# Mutating a minibinder against a head decoration protein

This site on a head decoration protein from Alphaproteobacteria posed a mixed chemical problem: an arginine-rich helix lay beside a sheet bearing nonpolar side chains, lysines and an exposed strand edge. A binder had to accommodate charge, shape and backbone hydrogen bonding together.

Target sequence: MAQRSRYTPSGRAQASRRADARGKLPVNSVAPAITGTATEGETLSLSTGTWSNTPDAYARIWKRDGVVISGATGATYVLTENDVGAVISGSVKATNLGVSAVANSNVTDEVAAAE

Starting minibinder: GSYVVAYIRVSAEKTPDLDLAIFDFMSQVGPGMIITDDKGDYVDIILIFPDDEEDKKRLTAILKKHGAKFRMEVEEDQ

Folding the sequences together gives this model.
């Protein structure tokens, strides 16, 4: 008789969902990283970092002073005049078989104006 | 056994705006505290967090703002 302390339908369904998700969960071991020069007009790159469970997809967001930059979802981001004086950061969502987790990058220096 | 887990099942209309809002929320709460499990017809959002109502309130506010249909269940392990 397999079992745990409770066999209510909702409790068992929740435990099964947690166990199923945990088995697929990407776990971040090396944080995403932003590289590049924090100067207006320059291009920054955001790495995915390293994850367990061999993610099948990655998604990215870029942030200006902690606020999501609309439309900035690529592996690179070109700094604009709107970024001058702000710090840039990013987040990566790793997905394996529908199960996703998020990890955050470093924060850049304040973006300098172009010469 | 030493944490509270909340399960929120979001059924119906996943939109790019909602997906972005959930992603952003996950990034704000911190690594490893929120997991999503997309089953196609619905998404399970699994909060692995000490019993603090603030994150649950913030997430439900996001879901309500985007018109998402959801159900929340809370389970204490142990």
């Amino acid at each position: 008789m397999a079992q745990r302390s409770r066999y209510t339908p909702s409790g068992r369904a929740q435990a099964s969902r947690r166990a199923d998700a945990r088995g697929k969960l990407p776990v971040n071991s090396v944080a995403p990283a932003i590289t590049g020069t924090a100067t207006e007009g320059e291009t920054l790159s955001l790495s995915t970092g390293t994850w367990s469970n061999t993610p099948d997809a990655y998604a990215r967001i870029w942030k200006r002073d902690g606020v999501v930059i609309s439309g900035a979802t690529g592996a690179t981001y070109v700094l604009t005049e709107n970024d001058v004086g702000a710090v840039i950061s990013g987040s990566v969502k790793a997905t394996n078989l529908g199960v996703s987790a998020v990890a955050n990058s470093n924060v850049t220096d304040e973006v300098a104006a172009a010469e | 056994g030493s944490y509270v887990v909340a399960y929120i099942r979001v059924s119906a209309e996943k939109t790019p705006d909602l997906d972005l809002a959930i992603f952003d929320f996950m990034s704000q709460v911190g690594p490893g505290m929120i997991i999503t499990d997309d089953k196609g017809d619905y998404v399970d959002i699994i909060l692995i967090f000490p019993d603090d109502e603030e994150d649950k309130k913030r997430l439900t506010a996001i879901l309500k703002k985007h018109g998402a249909k959801f159900r929340m269940e809370v389970e204490e392990d142990q």

All structures and outcomes here came from computational prediction, and none was tested experimentally. Each variant was built on the current lead, initially the starting design, and compared with it. Mutations always refer to the binder.

## M26V/Q28H

M26V/Q28H, in the first helix, was predicted to weaken binding greatly. M26 had rested against target A101 and V102, whereas the shorter valine reached only V102. H28 lost the glutamine's faint contact with target K63. The binder also shifted, separating its D24 and S27 from that lysine, which may have contributed.

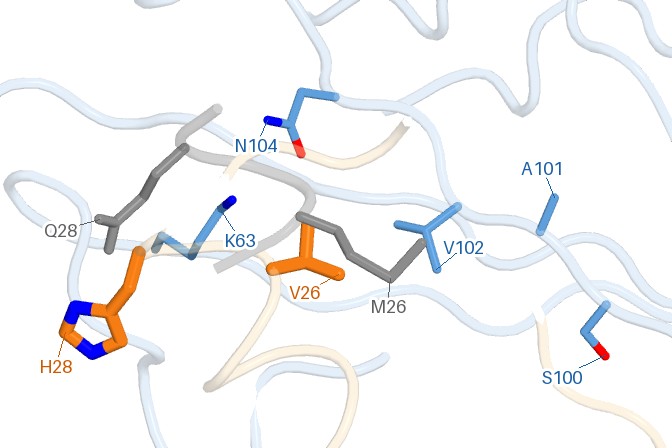
M26V/Q28H near target K63, A101 and V102, with old side chains gray, new ones orange and target residues blue. Here and below, any dashes link polar atoms that lie close in one sampled model; the description keeps to bonds found in a majority of the models.

## F23P/E75D

Predicted binding fell sharply with F23P/E75D. F23, in the first helix, had nestled among target A59, R60, I61, S91, V92, K93 and V102, while E75, on the fourth strand, paired with target R18. No reliable pose emerged. Proline removes the aromatic ring and disrupts helices, making it a plausible cause.

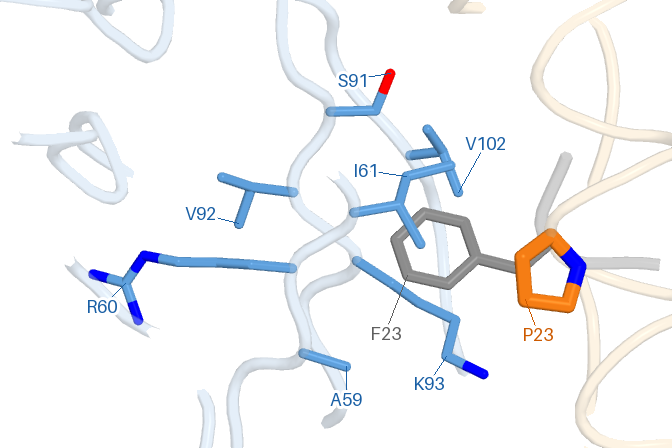
F23P laid onto the earlier pose, near target A59, I61, V92 and V102.

## F23W/S27D

F23W/S27D was predicted to weaken binding severely, and the complex could not be modelled with confidence. Tryptophan may have been too bulky for the F23 site. Aspartate, a helical turn away, also replaced a serine that had hydrogen-bonded to target K63 and N104.

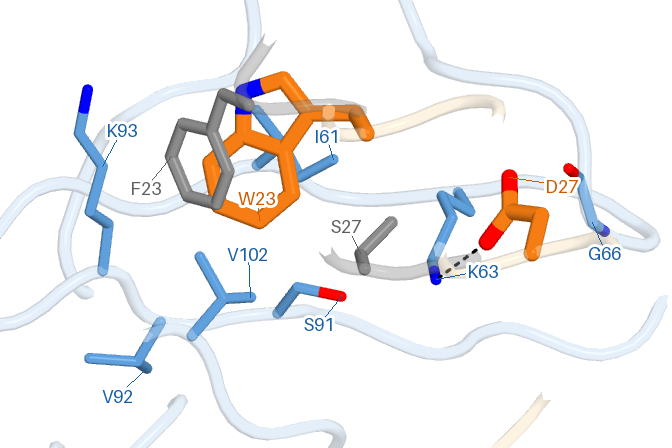
F23W/S27D with target I61, K63, V92 and V102.

## D37E/E53D

D37E/E53D was predicted to strengthen binding and became the current lead. D37, on the second strand, had lain against target V99 and near the like-charged target D20. E37 only grazed target A21, G98 and V99, so relief of repulsion may have helped. Position 53, in the second helix, made no lasting contact either way, though its contribution was not isolated. The pose shifted, costing binder K39 and E73 their salt bridges to target D20 and R17, respectively.

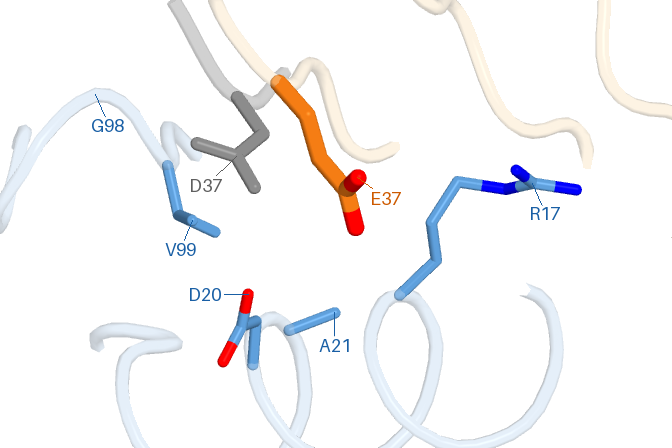
D37E with target D20, A21, G98 and V99.

## F23W/E76L

Binding was predicted to be far weaker with F23W/E76L. E76, on the fourth strand, had only brushed target R18, whereas F23 had fitted closely against the sheet. The variant had no dependable pose. This second loss with tryptophan suggested limited room, although both came with another mutation.

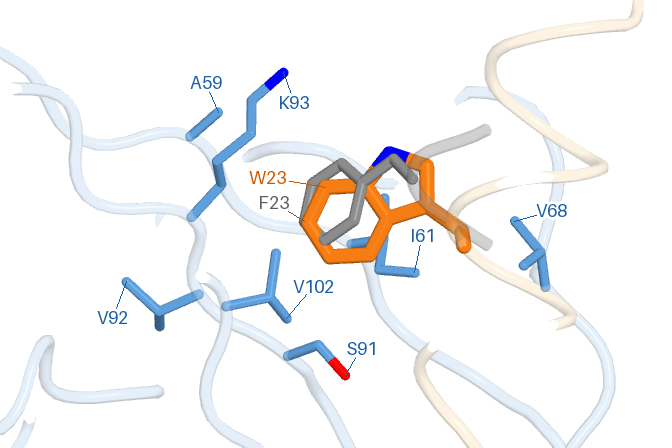
F23W with target A59, I61, V92 and V102.

## K39V/E76L

K39V/E76L markedly weakened predicted binding. Loop position 39 had no stable target contact before or after, and L76 lost the light touch on target R18. The pose shifted, bringing binder E37 against target V99. These small contact changes did not explain so large a loss.

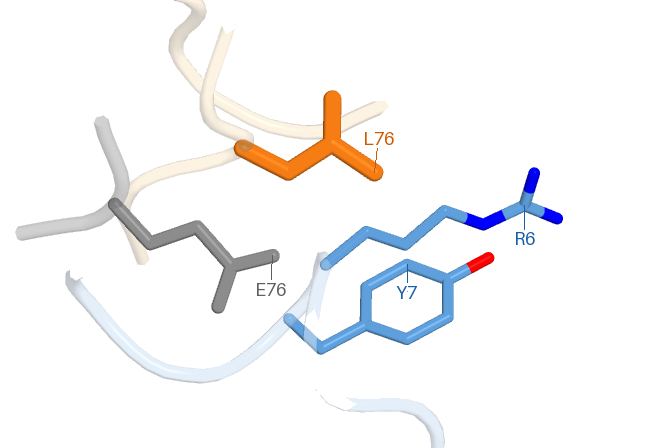
E76L with target R6 and Y7, the old binder laid onto the new pose.

## F23D/T36I

A large drop in predicted binding followed F23D/T36I, and the binder's placement became uncertain. Aspartate put a small, charged group where a ring had covered a largely nonpolar patch, probably a costly exchange. T36, on the second strand, had bonded to target S100 through backbone atoms, which isoleucine could in principle still supply.

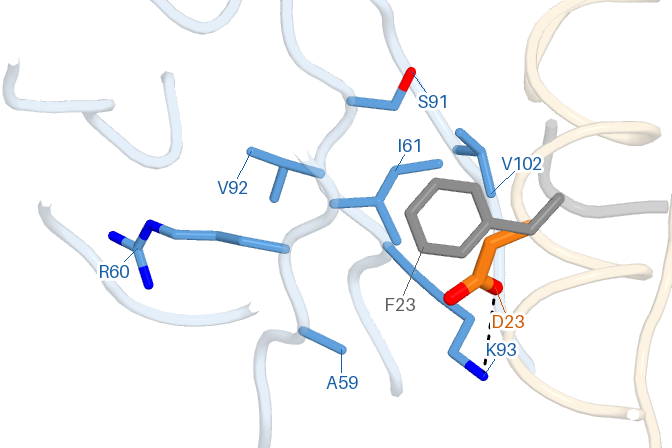
F23D with target A59, I61, V92 and V102.

## S27N/Q28F

S27N/Q28F was predicted to weaken binding greatly. N27 kept the hydrogen bond to target K63 but traded target N104 for the backbone of G66. F28 grazed target R4 instead of K63. Despite some new contacts in the shifted pose, binder F23 lost target V102, and binder D24 lost target K63 and V68. The larger side chains may have unseated the helix.

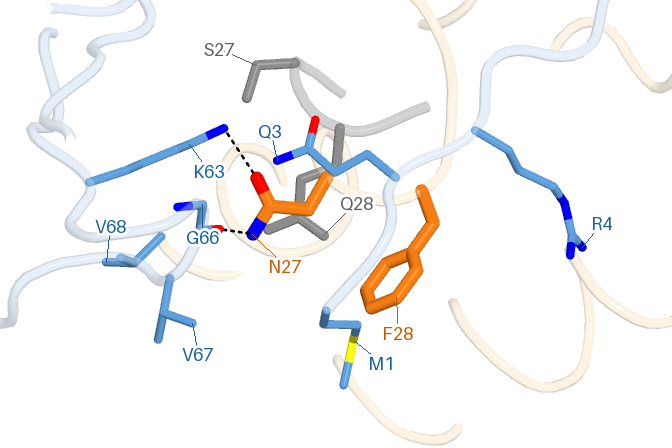
S27N/Q28F with target R4, K63 and G66, the old binder laid onto the new pose.

## K39A/E76Q

With K39A/E76Q, predicted binding weakened. Position 39 again made no steady contact, and Q76 no longer brushed target R18. The pose shifted, adding packing against target V68 and V99, so the contacts offered no clear explanation. Both substitutions at E76 removed negative charge near the target's arginines, which might have mattered.

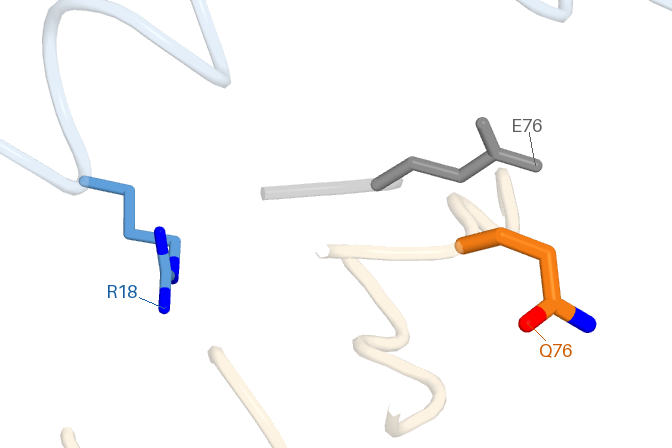
E76Q with target R18.

## Q28Y/T36N

Q28Y/T36N left predicted binding about the same and was not kept. Y28 turned a faint contact with target K63 into a hydrogen bond and added another to the target's G66 backbone. Position 36 switched its backbone pairing from target S100 to G98. As the pose moved, binder M26 lost target A101 and V102, so gains and losses may have cancelled.

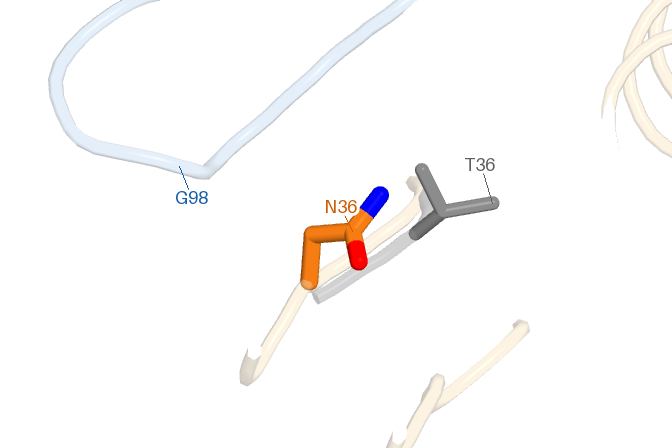
T36N with target G98, the old binder laid onto the new pose.

## F23Y/Q28E

For F23Y/Q28E, the prediction was much weaker binding, with no trustworthy pose. Tyrosine adds only a hydroxyl, but burying it against the target's sheet could have cost both space and hydration. Q28 had scarcely reached target K63, though an effect of its new charge could not be excluded.

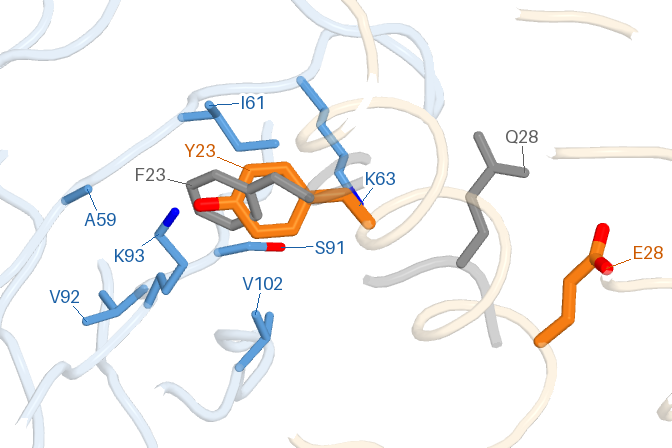
F23Y/Q28E with target I61, K63, V92 and V102.

## E73D/E75D

Shortening two acidic side chains on the fourth strand, E73D/E75D, was predicted to weaken binding. E75 had formed salt bridges with target R17 and R18, but D75 kept only R18 in a shifted pose. D73 lost a marginal contact with target Y7. Glutamate's extra reach probably suited these arginines better.

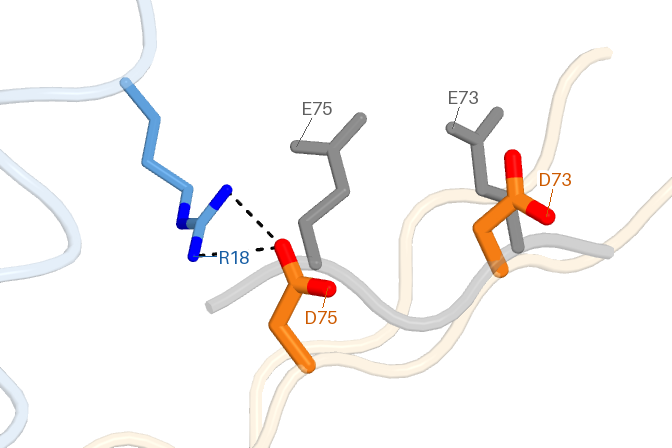
E73D/E75D with target R18, the old binder laid onto the new pose.

## S11E/G32S

Predicted binding strengthened with S11E/G32S, which became the current lead. Position 11, on the first strand, made no steady contact before or after, while loop residue S32 newly grazed target L25 and A101. The binder adopted a different pose, in which its E37 formed a salt bridge with target R17. Serine may have restricted the loop, or the added negative charge may have suited the basic target, but contacts at the mutated positions did not explain the gain.

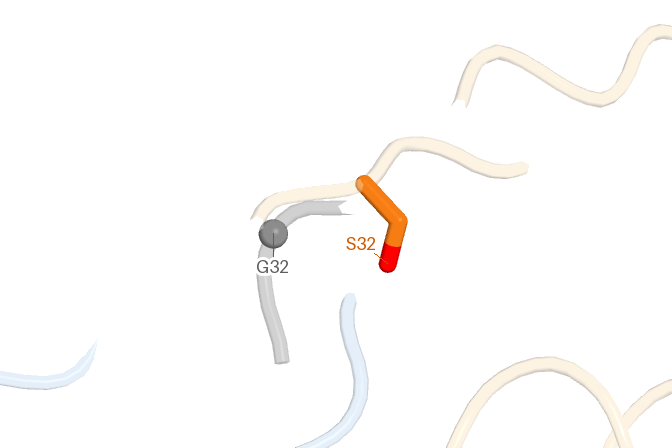
G32S, with no target residue close enough to be drawn.

## E37K/K69L

E37K/K69L made little difference to predicted binding, and the current lead stayed. K37 replaced the salt bridge to target R17 with like charges in proximity. On the fourth strand, L69 just reached target Q3, where lysine had made no stable contact. The bridge was apparently dispensable, unless leucine compensated.

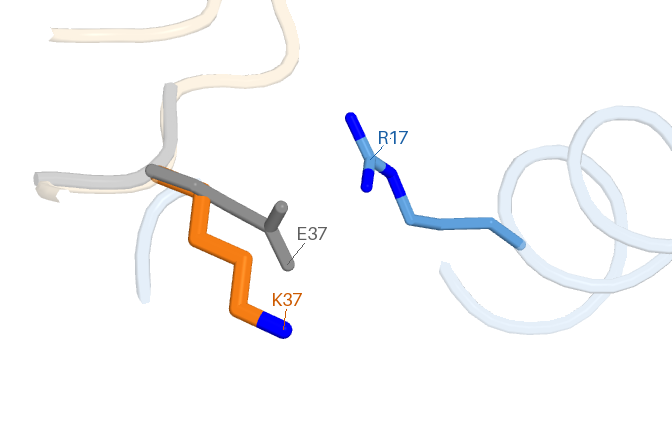
E37K with target R17.

## I34L/K69R

Predicted binding held steady with I34L/K69R, which was not carried forward. On the second strand, L34 preserved both the packing and the backbone hydrogen bond with target S100, as might be expected of a conservative exchange. R69 gained only glancing contacts with target S5, R6 and Y7.

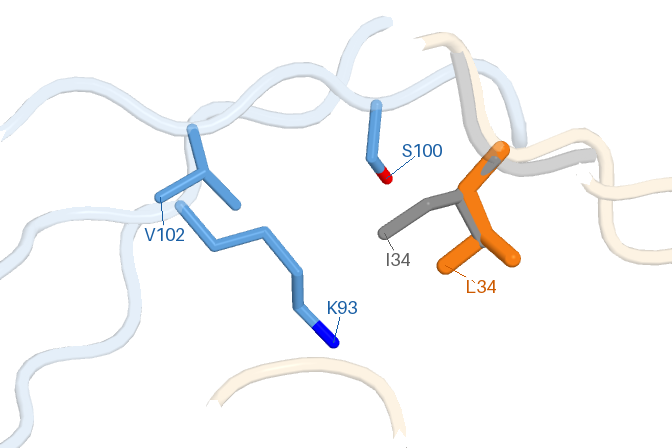
I34L with target K93, S100 and V102.

## Y7D/I34M

Y7D/I34M was predicted to leave binding essentially unchanged and was set aside. The binder's Y7, on the first strand, had touched target Q14 and hydrogen-bonded to target R18; D7 instead lay against target Y7 and P9. M34 lost its packing against target S100 but kept the backbone bond, suggesting that strand pairing tolerated different nonpolar side chains.

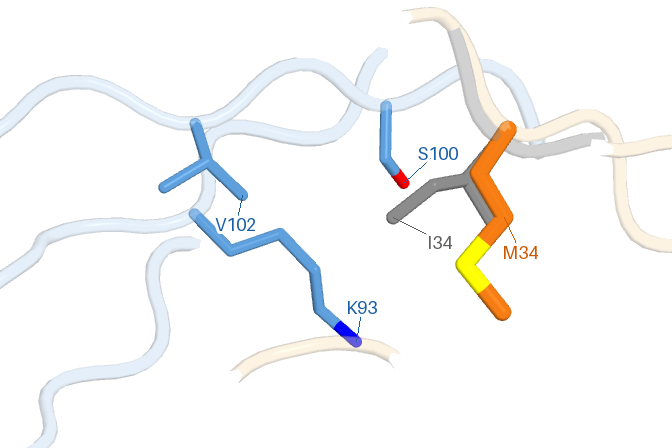
I34M with target K93, S100 and V102.

## S11E/G32S/D37E/E53D and the target's preferences

The best design combined D37E/E53D with S11E/G32S and was predicted, with a confidently modelled interface, to bind far more strongly than the start.

Final sequence: GSYVVAYIRVEAEKTPDLDLAIFDFMSQVGPSMIITEDKGDYVDIILIFPDDDEDKKRLTAILKKHGAKFRMEVEEDQ

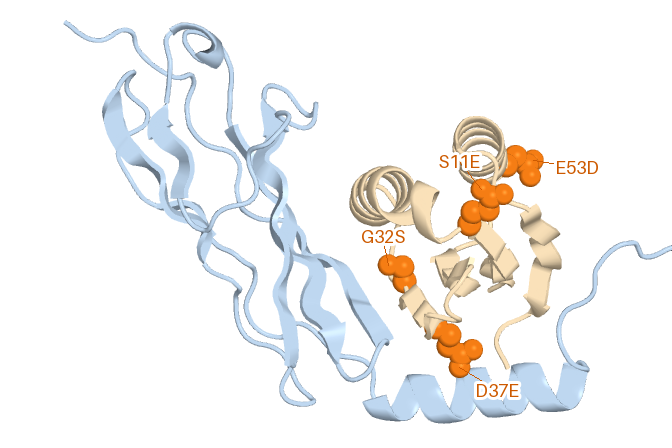
The whole final complex, with the target pale blue, the binder pale orange and side chains differing from the start as orange spheres.

The predictions favored phenylalanine at binder position 23, seated against the target's sheet around I61, V92 and V102. Every variant replacing it fared far worse, though each carried a second mutation. Beside it, they favored an acidic D24 and a small, polar S27 engaging target K63.

Along the binder's second strand, I34 and T36 paired through their backbones with target S100 and G98, and both tolerated some substitutions. Nonpolar binder residues V5, M33, I35 and I48 covered the target's helix, while the long, acidic E75 of the binder reached target R18. The predictions also favored E11 with S32 and E37 with D53, each supported only as a pair.

They argued against replacing F23, pulling the first helix away from target K63, shortening E73 and E75 together, or neutralizing K39 and E76 together.